The binder covers a patch of helices and loops on DNA-deoxyinosine glycosylase from Reinekea. A largely nonpolar helical face lies between two loops, one bearing a histidine, a proline and an arginine, the other an isoleucine and an asparagine. A second helix borders the patch with a phenylalanine and a glutamine.

Target sequence: MSDLIQSFSVASGKAPTTLILGSIPGVASLEASQYYAHPRNAFWPIVCAYYGIDINQDYNVRLEQLNQNGVALWDVLKNAERKGSLDSAIKKHSIIANPIDQWLATQERVKKILLNGGTAKKEFMRHFASYIKNRDIDVIACPSTSPAYAAMRFEEKQQRWHAALSKC

Starting nanobody sequence: QVQLQESGGGLVQAGGSLRLSCAASGSTSSINVMGWYRQAPGKQRELVAAISSGGITDYANSVKGRFTISRDNAANTVYLQMNSLKPEDTAVYYCNVLALYRGRPAKEYWGQGTQVTVSS

Backbone model:
């Protein structure tokens, strides 16, 4: 039996410069109502180390501090059917994308989009490639922070993410 | 750098209980996820349980309902309460932590391991 999954709304401060996109929330994130909540997800360690954010603060405080650094969080998919927690279990006919192009049109300072994992990359390009090709926005694919992506060690994921975060 | 001190392993009869602990010490701004992995002879190291600083847990299916992970954030110490132990739980148990540093990349640390042996 598959579940209908609905992603969270965009989490942003007033004038973001960077948008980070996952594909759709995993089970732990849905249960906690938090982006990247799985305890072994590398996302929060990586961004907290980069921006000097105390990771042990409550989620809402960590998120606010990330937003204050110009980083907005969202997912490419608004709705999808999925059996379990893996992106590979997403039923393709069920996919509805978030209106990222409409949001970006209101966000003059966003110059960089980081795509968290292969599904986010694939789906973003499928839905938004035409929109971004005439825009001055860097789109950077990053290794998945999901614990399911075990082929890459944490230190290499961190190095690649920190390089993407630092790119002007 | 972080040093990990594991304790609580040993020999126990099937159906018994053990409590492992692992204290993290040294220079760090904070400790993020703490967890336990295990490795039996001839097998790959596998996750047993992990816990975030906020108390969100992750358990291997083989231990759900029998093992409980907890942590004391003030002491930077993680515990594994192992109940209803089975011979299949026999392994070296390793503590694992992810340490964050101000202005530097986060770093993963592993303990030396503590033996748990469950006899029938």
């Amino acid at each position: 039996m598959s579940d209908l999954i609905q992603s969270f709304s965009v989490a942003s401060g007033k004038a973001p410069t960077t948008l980070i996109l996952g594909s759709i929330p995993g089970v732990a994130s849905l249960e906690a109502s938090q982006y990247y909540a799985h305890p072994r997800n590398a996302f929060w360690p990586i961004v907290c180390a980069y921006y000097g954010i105390d990771i042990n603060q409550d989620y809402n405080v960590r998120l606010e501090q990330l937003n204050q650094n110009g980083v907005a969080l969202w997912d490419v998919l608004k709705n999808a059917e999925r059996k379990g927690s893996l992106d590979s279990a997403i039923k393709k006919h069920s996919i509805i994308a978030n209106p990222i192009d409409q949001w970006l049109a209101t966000q003059e300072r966003v110059k960089k989009i980081l795509l968290n994992g292969g599904t986010a990359k694939k789906e973003f390009m499928r839905h938004f490639a035409s929109y971004i090709k005439n825009r001055d926005i860097d789109v950077i694919a990053c290794p998945s922070t999901s614990p399911a992506y075990a082929a890459m060690r944490f230190e290499e994921k961190q190095q690649r993410w920190h390089a993407a975060l630092s790119k002007c | 750098q972080v040093q990990l001190q594991e304790s609580g392993g040993g020999l126990v009869q099937a159906g018994g209980s053990l409590r492992l602990s692992c204290a993290a010490s040294g220079s760090t701004s904070s400790i993020n996820v703490m967890g336990w992995y295990r490795q039996a002879p001839g097998k790959q190291r596998e996750l047993v349980a992990a816990i975030s600083s906020g108390g969100i847990t992750d358990y291997a299916n083989s231990v759900k309902g029998r093992f409980t992970i907890s942590r004391d954030n003030a002491a930077n110490t993680v515990y594994l309460q192992m109940n209803s132990l089975k011979p299949e739980d026999t392994a070296v148990y390793y503590c694992n932590v992810l340490a964050l540093y101000r202005g530097r990349p986060a770093k993963e640390y592993w303990g030396q391991g503590t033996q748990v042996t469950v006899s029938s």

Residues are numbered sequentially along each chain, without an antibody numbering scheme. At the start, the binder's CDR1 and CDR2 meet the target loops around P39 and N56, while its CDR3 lies against the target's P45, C48, I55 and F154. Each round mutates the best binder so far, called the incumbent, and is judged against it. All structures and changes in binding described here are computed, not measured.

## Round 1: L98V

Predicted status of L98V: affinity greatly diminished versus the incumbent. The binder's L98, in CDR3, rests against the target's P45 and F154. With valine, the model finds no reliable binding pose. A shorter side chain may withdraw support that this version of the interface needs, but there are no new contacts to inspect. The starting design stays.

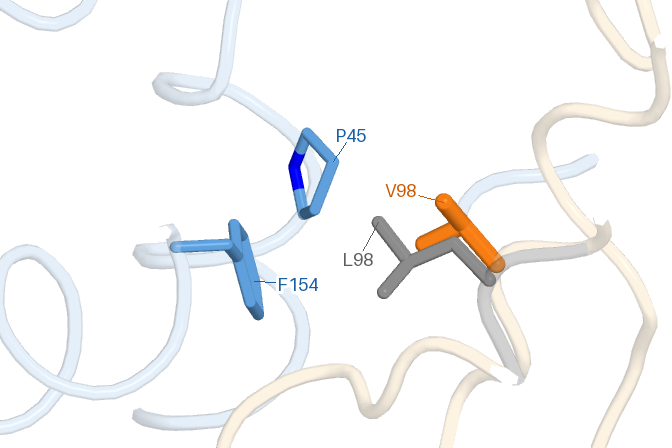
L98V, laid onto the earlier design's pose, with the old side chain gray, the new one orange and the target's P45 and F154 blue. These views use one predicted model apiece and draw its polar contacts as dashes; some don't hold up in repeat predictions, and the text doesn't count them.

## Round 2: S30T and I56A

The S30T and I56A variant, modelled in complex with the target, is seemingly a far weaker binder. The binder's S30, in CDR1, only grazes the target's D54, I55 and N56, whereas its I56, in CDR2, leans on the target's P39. The double mutant cannot be placed with confidence, and this round alone cannot apportion the blame. Both mutations are dropped.

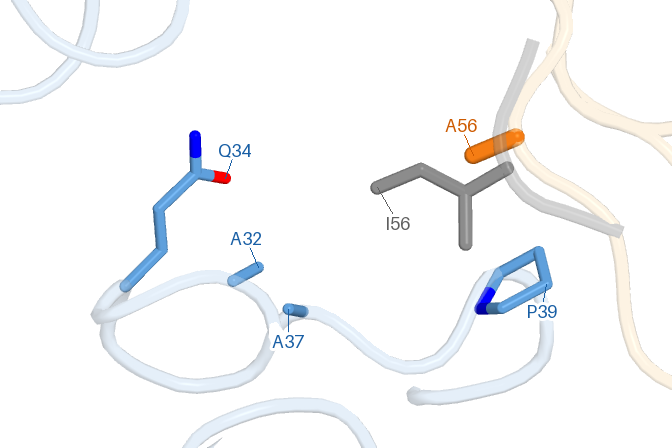
I56A with the target's A32, Q34, A37 and P39.

## Round 3: I56A

Due to I56A alone, the predicted interaction is severely undermined. Again no dependable pose emerges, so this mutation is enough to account for the previous result, and the effect of S30T remains unknown. Alanine probably leaves too little nonpolar surface to cover the target loop around P39. The binder keeps I56.

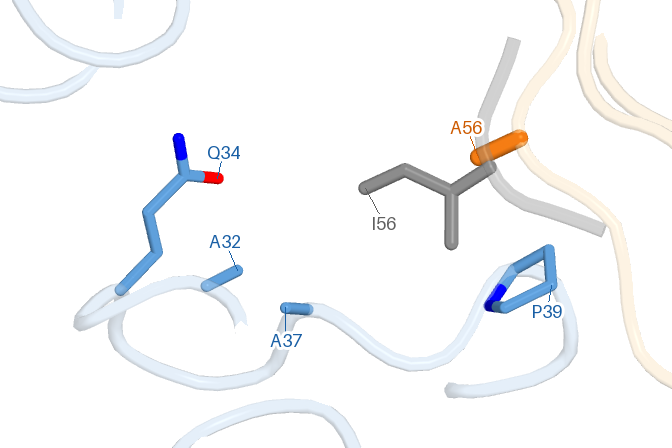
I56A beside the target's A32, Q34, A37 and P39.

## Round 4: L100A

Predicted status of L100A: affinity sharply diminished. The binder's L100, in CDR3, sits on a hydrophobic patch formed by the target's P45, C48 and I55. The alanine variant has no convincing pose, plausibly because a lone methyl group cannot fill that space. The incumbent is unchanged.

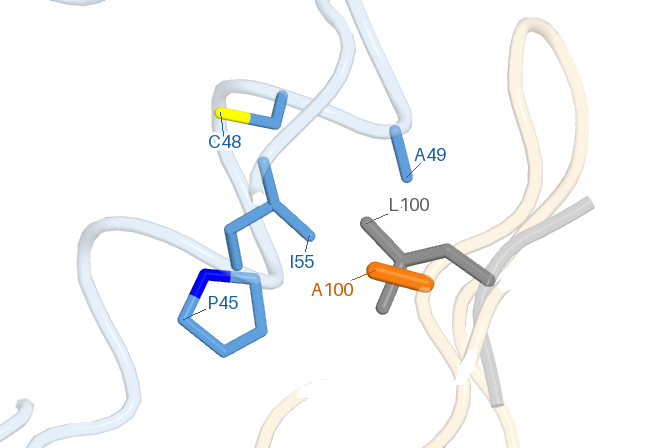
L100A with the target's P45, C48, A49 and I55.

## Round 5: L100V

Modelled with the target, the L100V variant is seemingly a stronger binder. Valine keeps the contacts with the target's P45 and I55 and exchanges C48 for A49. Further along CDR3, the binder's R102 now meets the target's G52, and its G103 forms a backbone-to-backbone hydrogen bond with the target's A49.

Valine may be large enough to cover the patch yet compact enough to let the loop settle closer. L100V enters the incumbent.

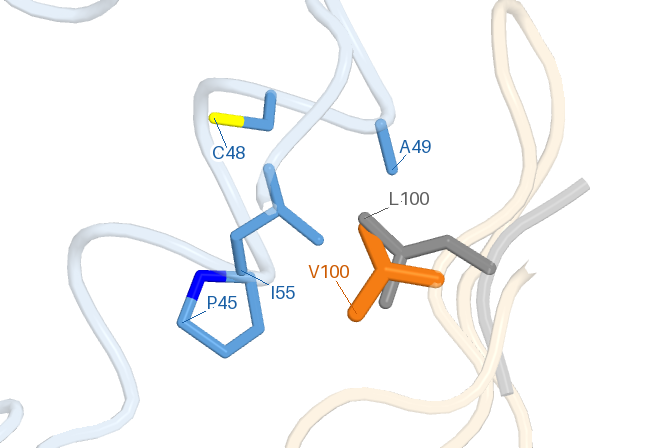
L100V with the target's P45, C48, A49 and I55.

## Round 6: V33T

Due to V33T, the predicted interaction is reinforced. In the incumbent, the binder's V33, in CDR1, hardly reaches the target's P39. Threonine packs against that proline and hydrogen bonds to its backbone, and the binder's D58 gains contact with it too.

Threonine has nearly the shape of valine, with a hydroxyl replacing one methyl. That likely suits a spot where a backbone carbonyl is available as a partner. V33T is carried forward.

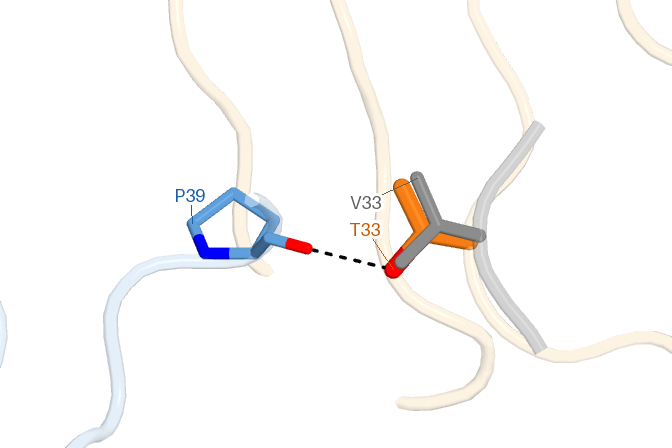
V33T with the target's P39.

## Round 7: N32Y and P105H

Predicted status of N32Y with P105H: affinity improved over the incumbent. In CDR1, the binder's N32 touches the target's I55 and hydrogen bonds to its N56. Tyrosine gives up that bond but spans the target's P45 and I55. In CDR3, the binder's P105 only brushes the target's Q158 and H162, and histidine stays similarly peripheral while also skimming A49.

Elsewhere, the binder's R102 reaches the target's I53, its A106 meets P45, and its R104 makes a backbone hydrogen bond with A49. The aromatic ring could be adding hydrophobic cover, or removing proline could let CDR3 relax. The round does not separate these effects, and both mutations are kept.

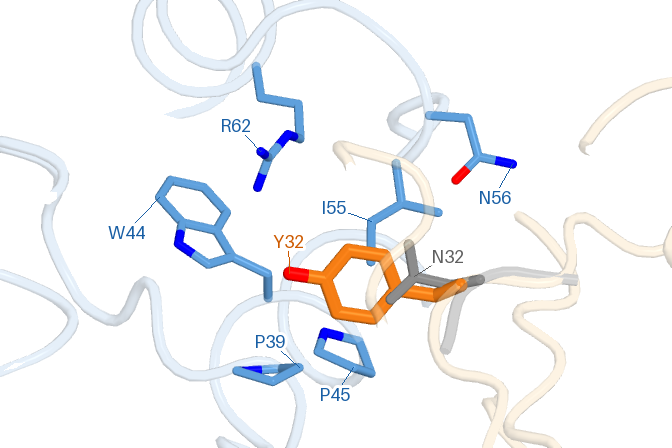
N32Y with the target's P39, W44, P45, I55, N56 and R62.

## Round 8: I31F

The modelled I31F variant is seemingly no different as a binder. Position 31, in CDR1, hydrogen bonds to the target's N56 through its own backbone, and phenylalanine does so just as isoleucine does. The larger side chain finds nothing new to touch. The incumbent retains I31.

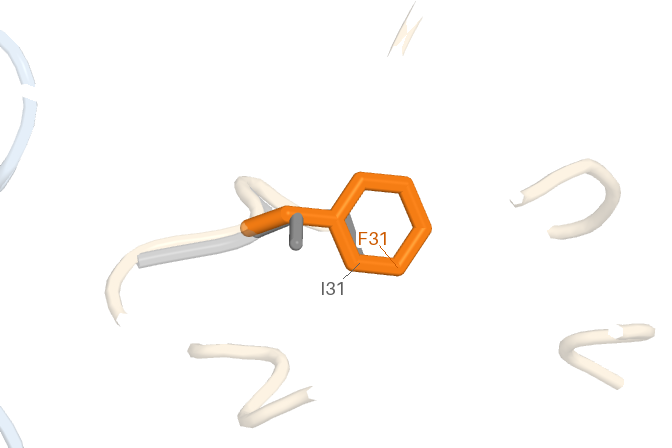
I31F, with no target residue near enough to be drawn.

## Round 9: V100L

Due to V100L, the predicted interaction is undermined. The binder's V100 by now contacts the target's P45, C48, A49 and I55, and leucine touches the same residues. The loss appears further along, where the binder's R102 gives up its hydrogen bond to the target's G52 backbone and its packing against G52 and I53.

This fits the idea that leucine props CDR3 away from the surface: a mutation can keep its own contacts while costing a neighbour's. V100 stays.

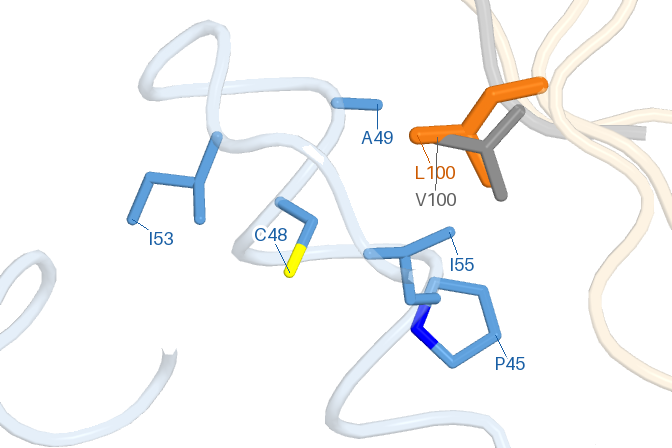
V100L with the target's P45, C48, A49, I53 and I55.

## Round 10: Y32H

Predicted status of Y32H: affinity diminished versus the incumbent. Histidine at this CDR1 position meets the target's P45 and I55, as tyrosine does, so the contacts alone do not explain the drop. Its smaller, more polar ring may cover these nonpolar residues less well. The binder keeps Y32.

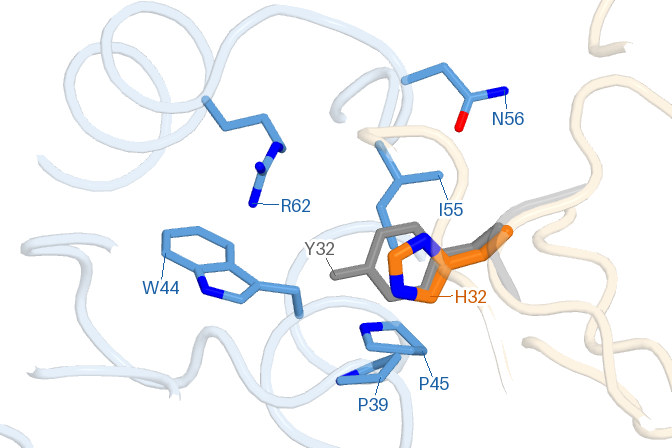
Y32H with the target's P39, W44, P45, I55, N56 and R62.

## Round 11: L98N

In the modelled complex, the L98N variant binds seemingly about as well as the incumbent. Asparagine keeps leucine's contact with the target's P45 but loses F154, which the binder's E108 now touches instead. A polar residue is thus tolerated here, suggesting that this interface does not depend on leucine reaching the phenylalanine. With no clear gain, L98 remains.

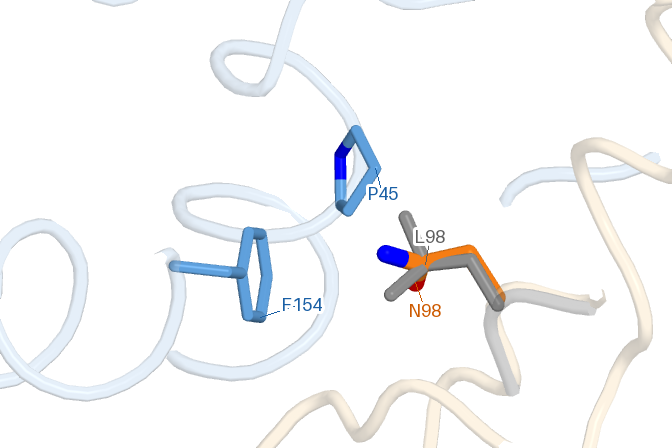
L98N with the target's P45 and F154.

## Round 12: D58Q

Due to D58Q, the predicted interaction is badly undermined. The binder's D58, in CDR2, forms a salt bridge with the target's R40, hydrogen bonds to H38 and lies against H38 and P39. Glutamine preserves the packing but loses both the salt bridge and the hydrogen bond, and the binder shifts on the target.

The short, negatively charged side chain probably anchors this end of the interface in a way that a longer, neutral amide cannot. D58 is retained.

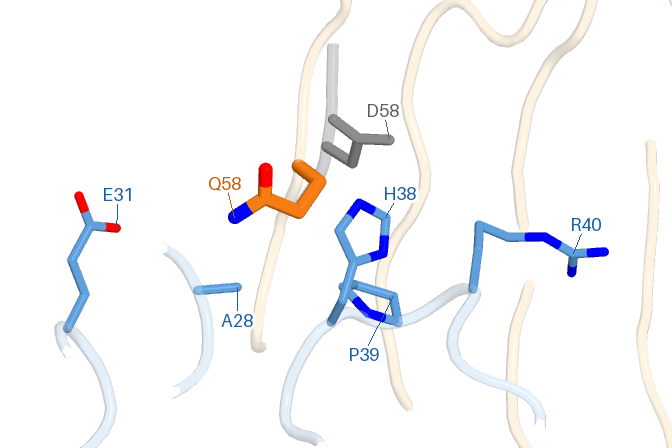
D58Q with the target's A28, E31, H38, P39 and R40.

## Round 13: L98T

Predicted status of L98T: affinity essentially retained from the incumbent. Threonine stays against the target's P45 and lets go of F154, this time with no replacement contact. That suggests the help from the binder's E108 in round 11 is not essential. The incumbent keeps its leucine.

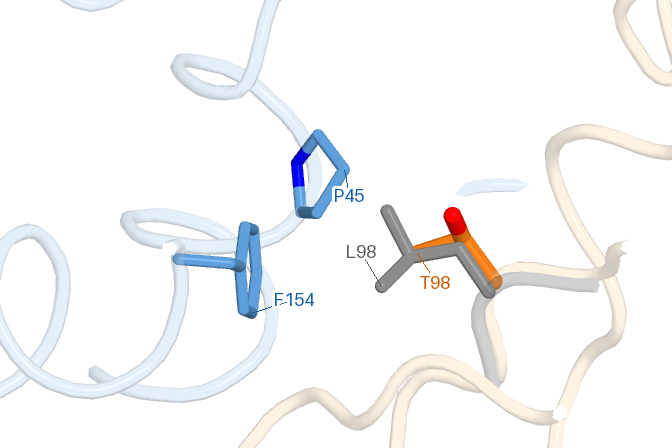
L98T with the target's P45 and F154.

## Round 14: T33I and G103L

Modelled with the target, the T33I and G103L variant is seemingly a weaker binder. Isoleucine at position 33 still touches the target's P39 but has no hydroxyl to bond with its backbone. In nearby CDR2, the binder's S52 and D58 lose contact with P39, and D58 also loses its hydrogen bond to the target's H38. In CDR3, leucine at position 103 preserves the backbone bond to the target's A49 and adds packing against Y51 and G52.

The losses cluster around position 33, which points toward T33I, although neither mutation is tested alone. Both are discarded.

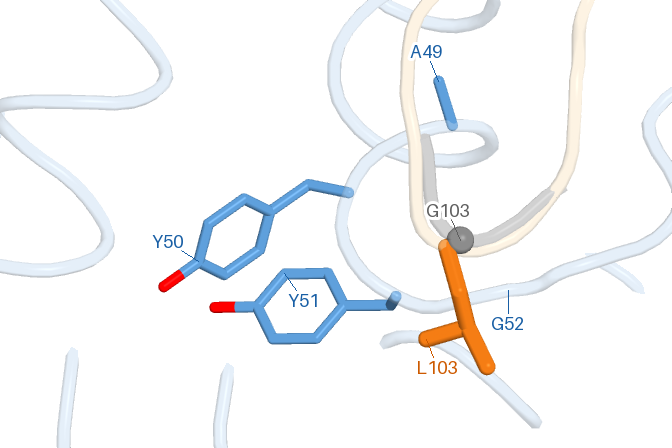
G103L with the target's A49, Y50, Y51 and G52.

## Round 15: I31V

With I31V, the predicted interaction is largely undisturbed. The binder's backbone hydrogen bond to the target's N56 persists. Smaller and larger hydrophobic side chains now give similar results, as expected for a position that engages through its main chain. I31 stays.

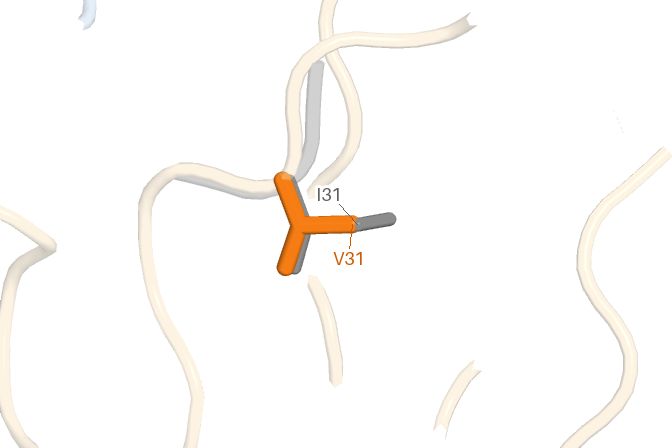
I31V, with no target residue close enough to appear.

## Round 16: L98V

Predicted status of L98V: affinity about level with the incumbent. Like asparagine and threonine, valine holds the contact with the target's P45 and gives up F154, and it is not adopted.

The same mutation causes a large predicted loss in round 1. The contacts gained since then may steady the binder enough to make leucine dispensable. The verdict on a mutation depends on the design that receives it.

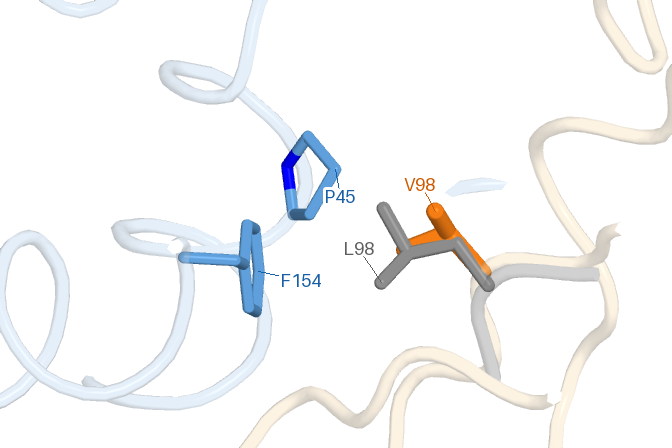
L98V with the target's P45 and F154.

## Round 17: R102E and R104N

The modelled R102E and R104N variant is seemingly a much weaker binder. In CDR3, the binder's R102 hydrogen bonds to the target's G52 backbone and lies along G52, I53 and D54. Glutamate keeps only the packing on G52. At position 104, asparagine preserves the backbone bond to the target's A49.

Glutamate cannot donate a hydrogen bond to a carbonyl, and it brings negative charge near the target's D54. R102E is therefore the likelier cause, though the paired change leaves that unproven. Both arginines stay.

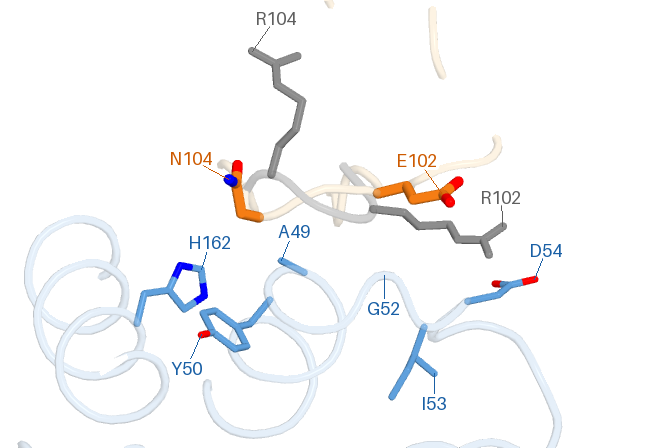
R102E and R104N with the target's A49, Y50, G52, I53, D54 and H162.

## What the target wants from a binder

The best design is the incumbent from round 7, carrying N32Y, V33T, L100V and P105H. Its interface is modelled with confidence, and it is predicted to bind far better than the starting nanobody.

Final sequence: QVQLQESGGGLVQAGGSLRLSCAASGSTSSIYTMGWYRQAPGKQRELVAAISSGGITDYANSVKGRFTISRDNAANTVYLQMNSLKPEDTAVYYCNVLAVYRGRHAKEYWGQGTQVTVSS

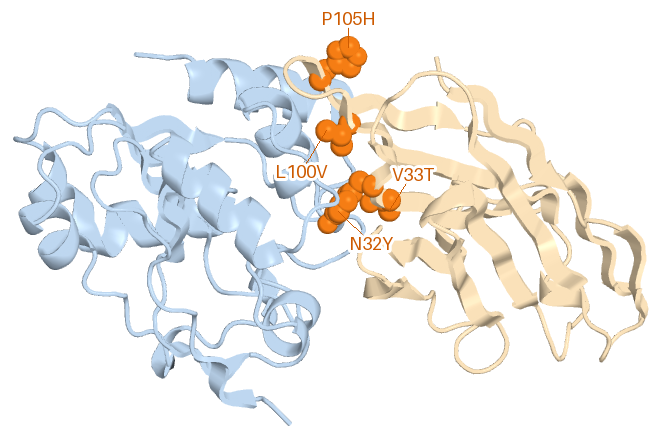
The final complex, with the target pale blue, the binder pale orange and the side chains that differ from the start as orange spheres.

At the target's H38, P39 and R40 loop, the predictions favor precise polar partners: aspartate at binder position 58 for the salt bridge, and threonine at 33 for the proline's backbone. They also favor hydrophobic bulk at binder position 56, where isoleucine ends up against the target's A37.

On the nonpolar face around the target's P45 and I55, they favor compact valine at binder position 100 and tyrosine over histidine at 32. This accompanies a close fit of CDR3, with the binder's R102 along the target's G52 to D54 and the backbone of its G103 and R104 bonded to the target's A49. Binder position 31 accepts the hydrophobic residues tried, and 98 accepts smaller or polar ones once the surrounding contacts are established. The separate value of the binder's H105 is unknown.

The predictions argue against alanine at binder positions 56 or 100, leucine at 100, glutamine at 58, and the paired replacements T33I with G103L and R102E with R104N. Overall, they favor side chains that fit their own patch while letting neighbouring residues keep their hold on the target.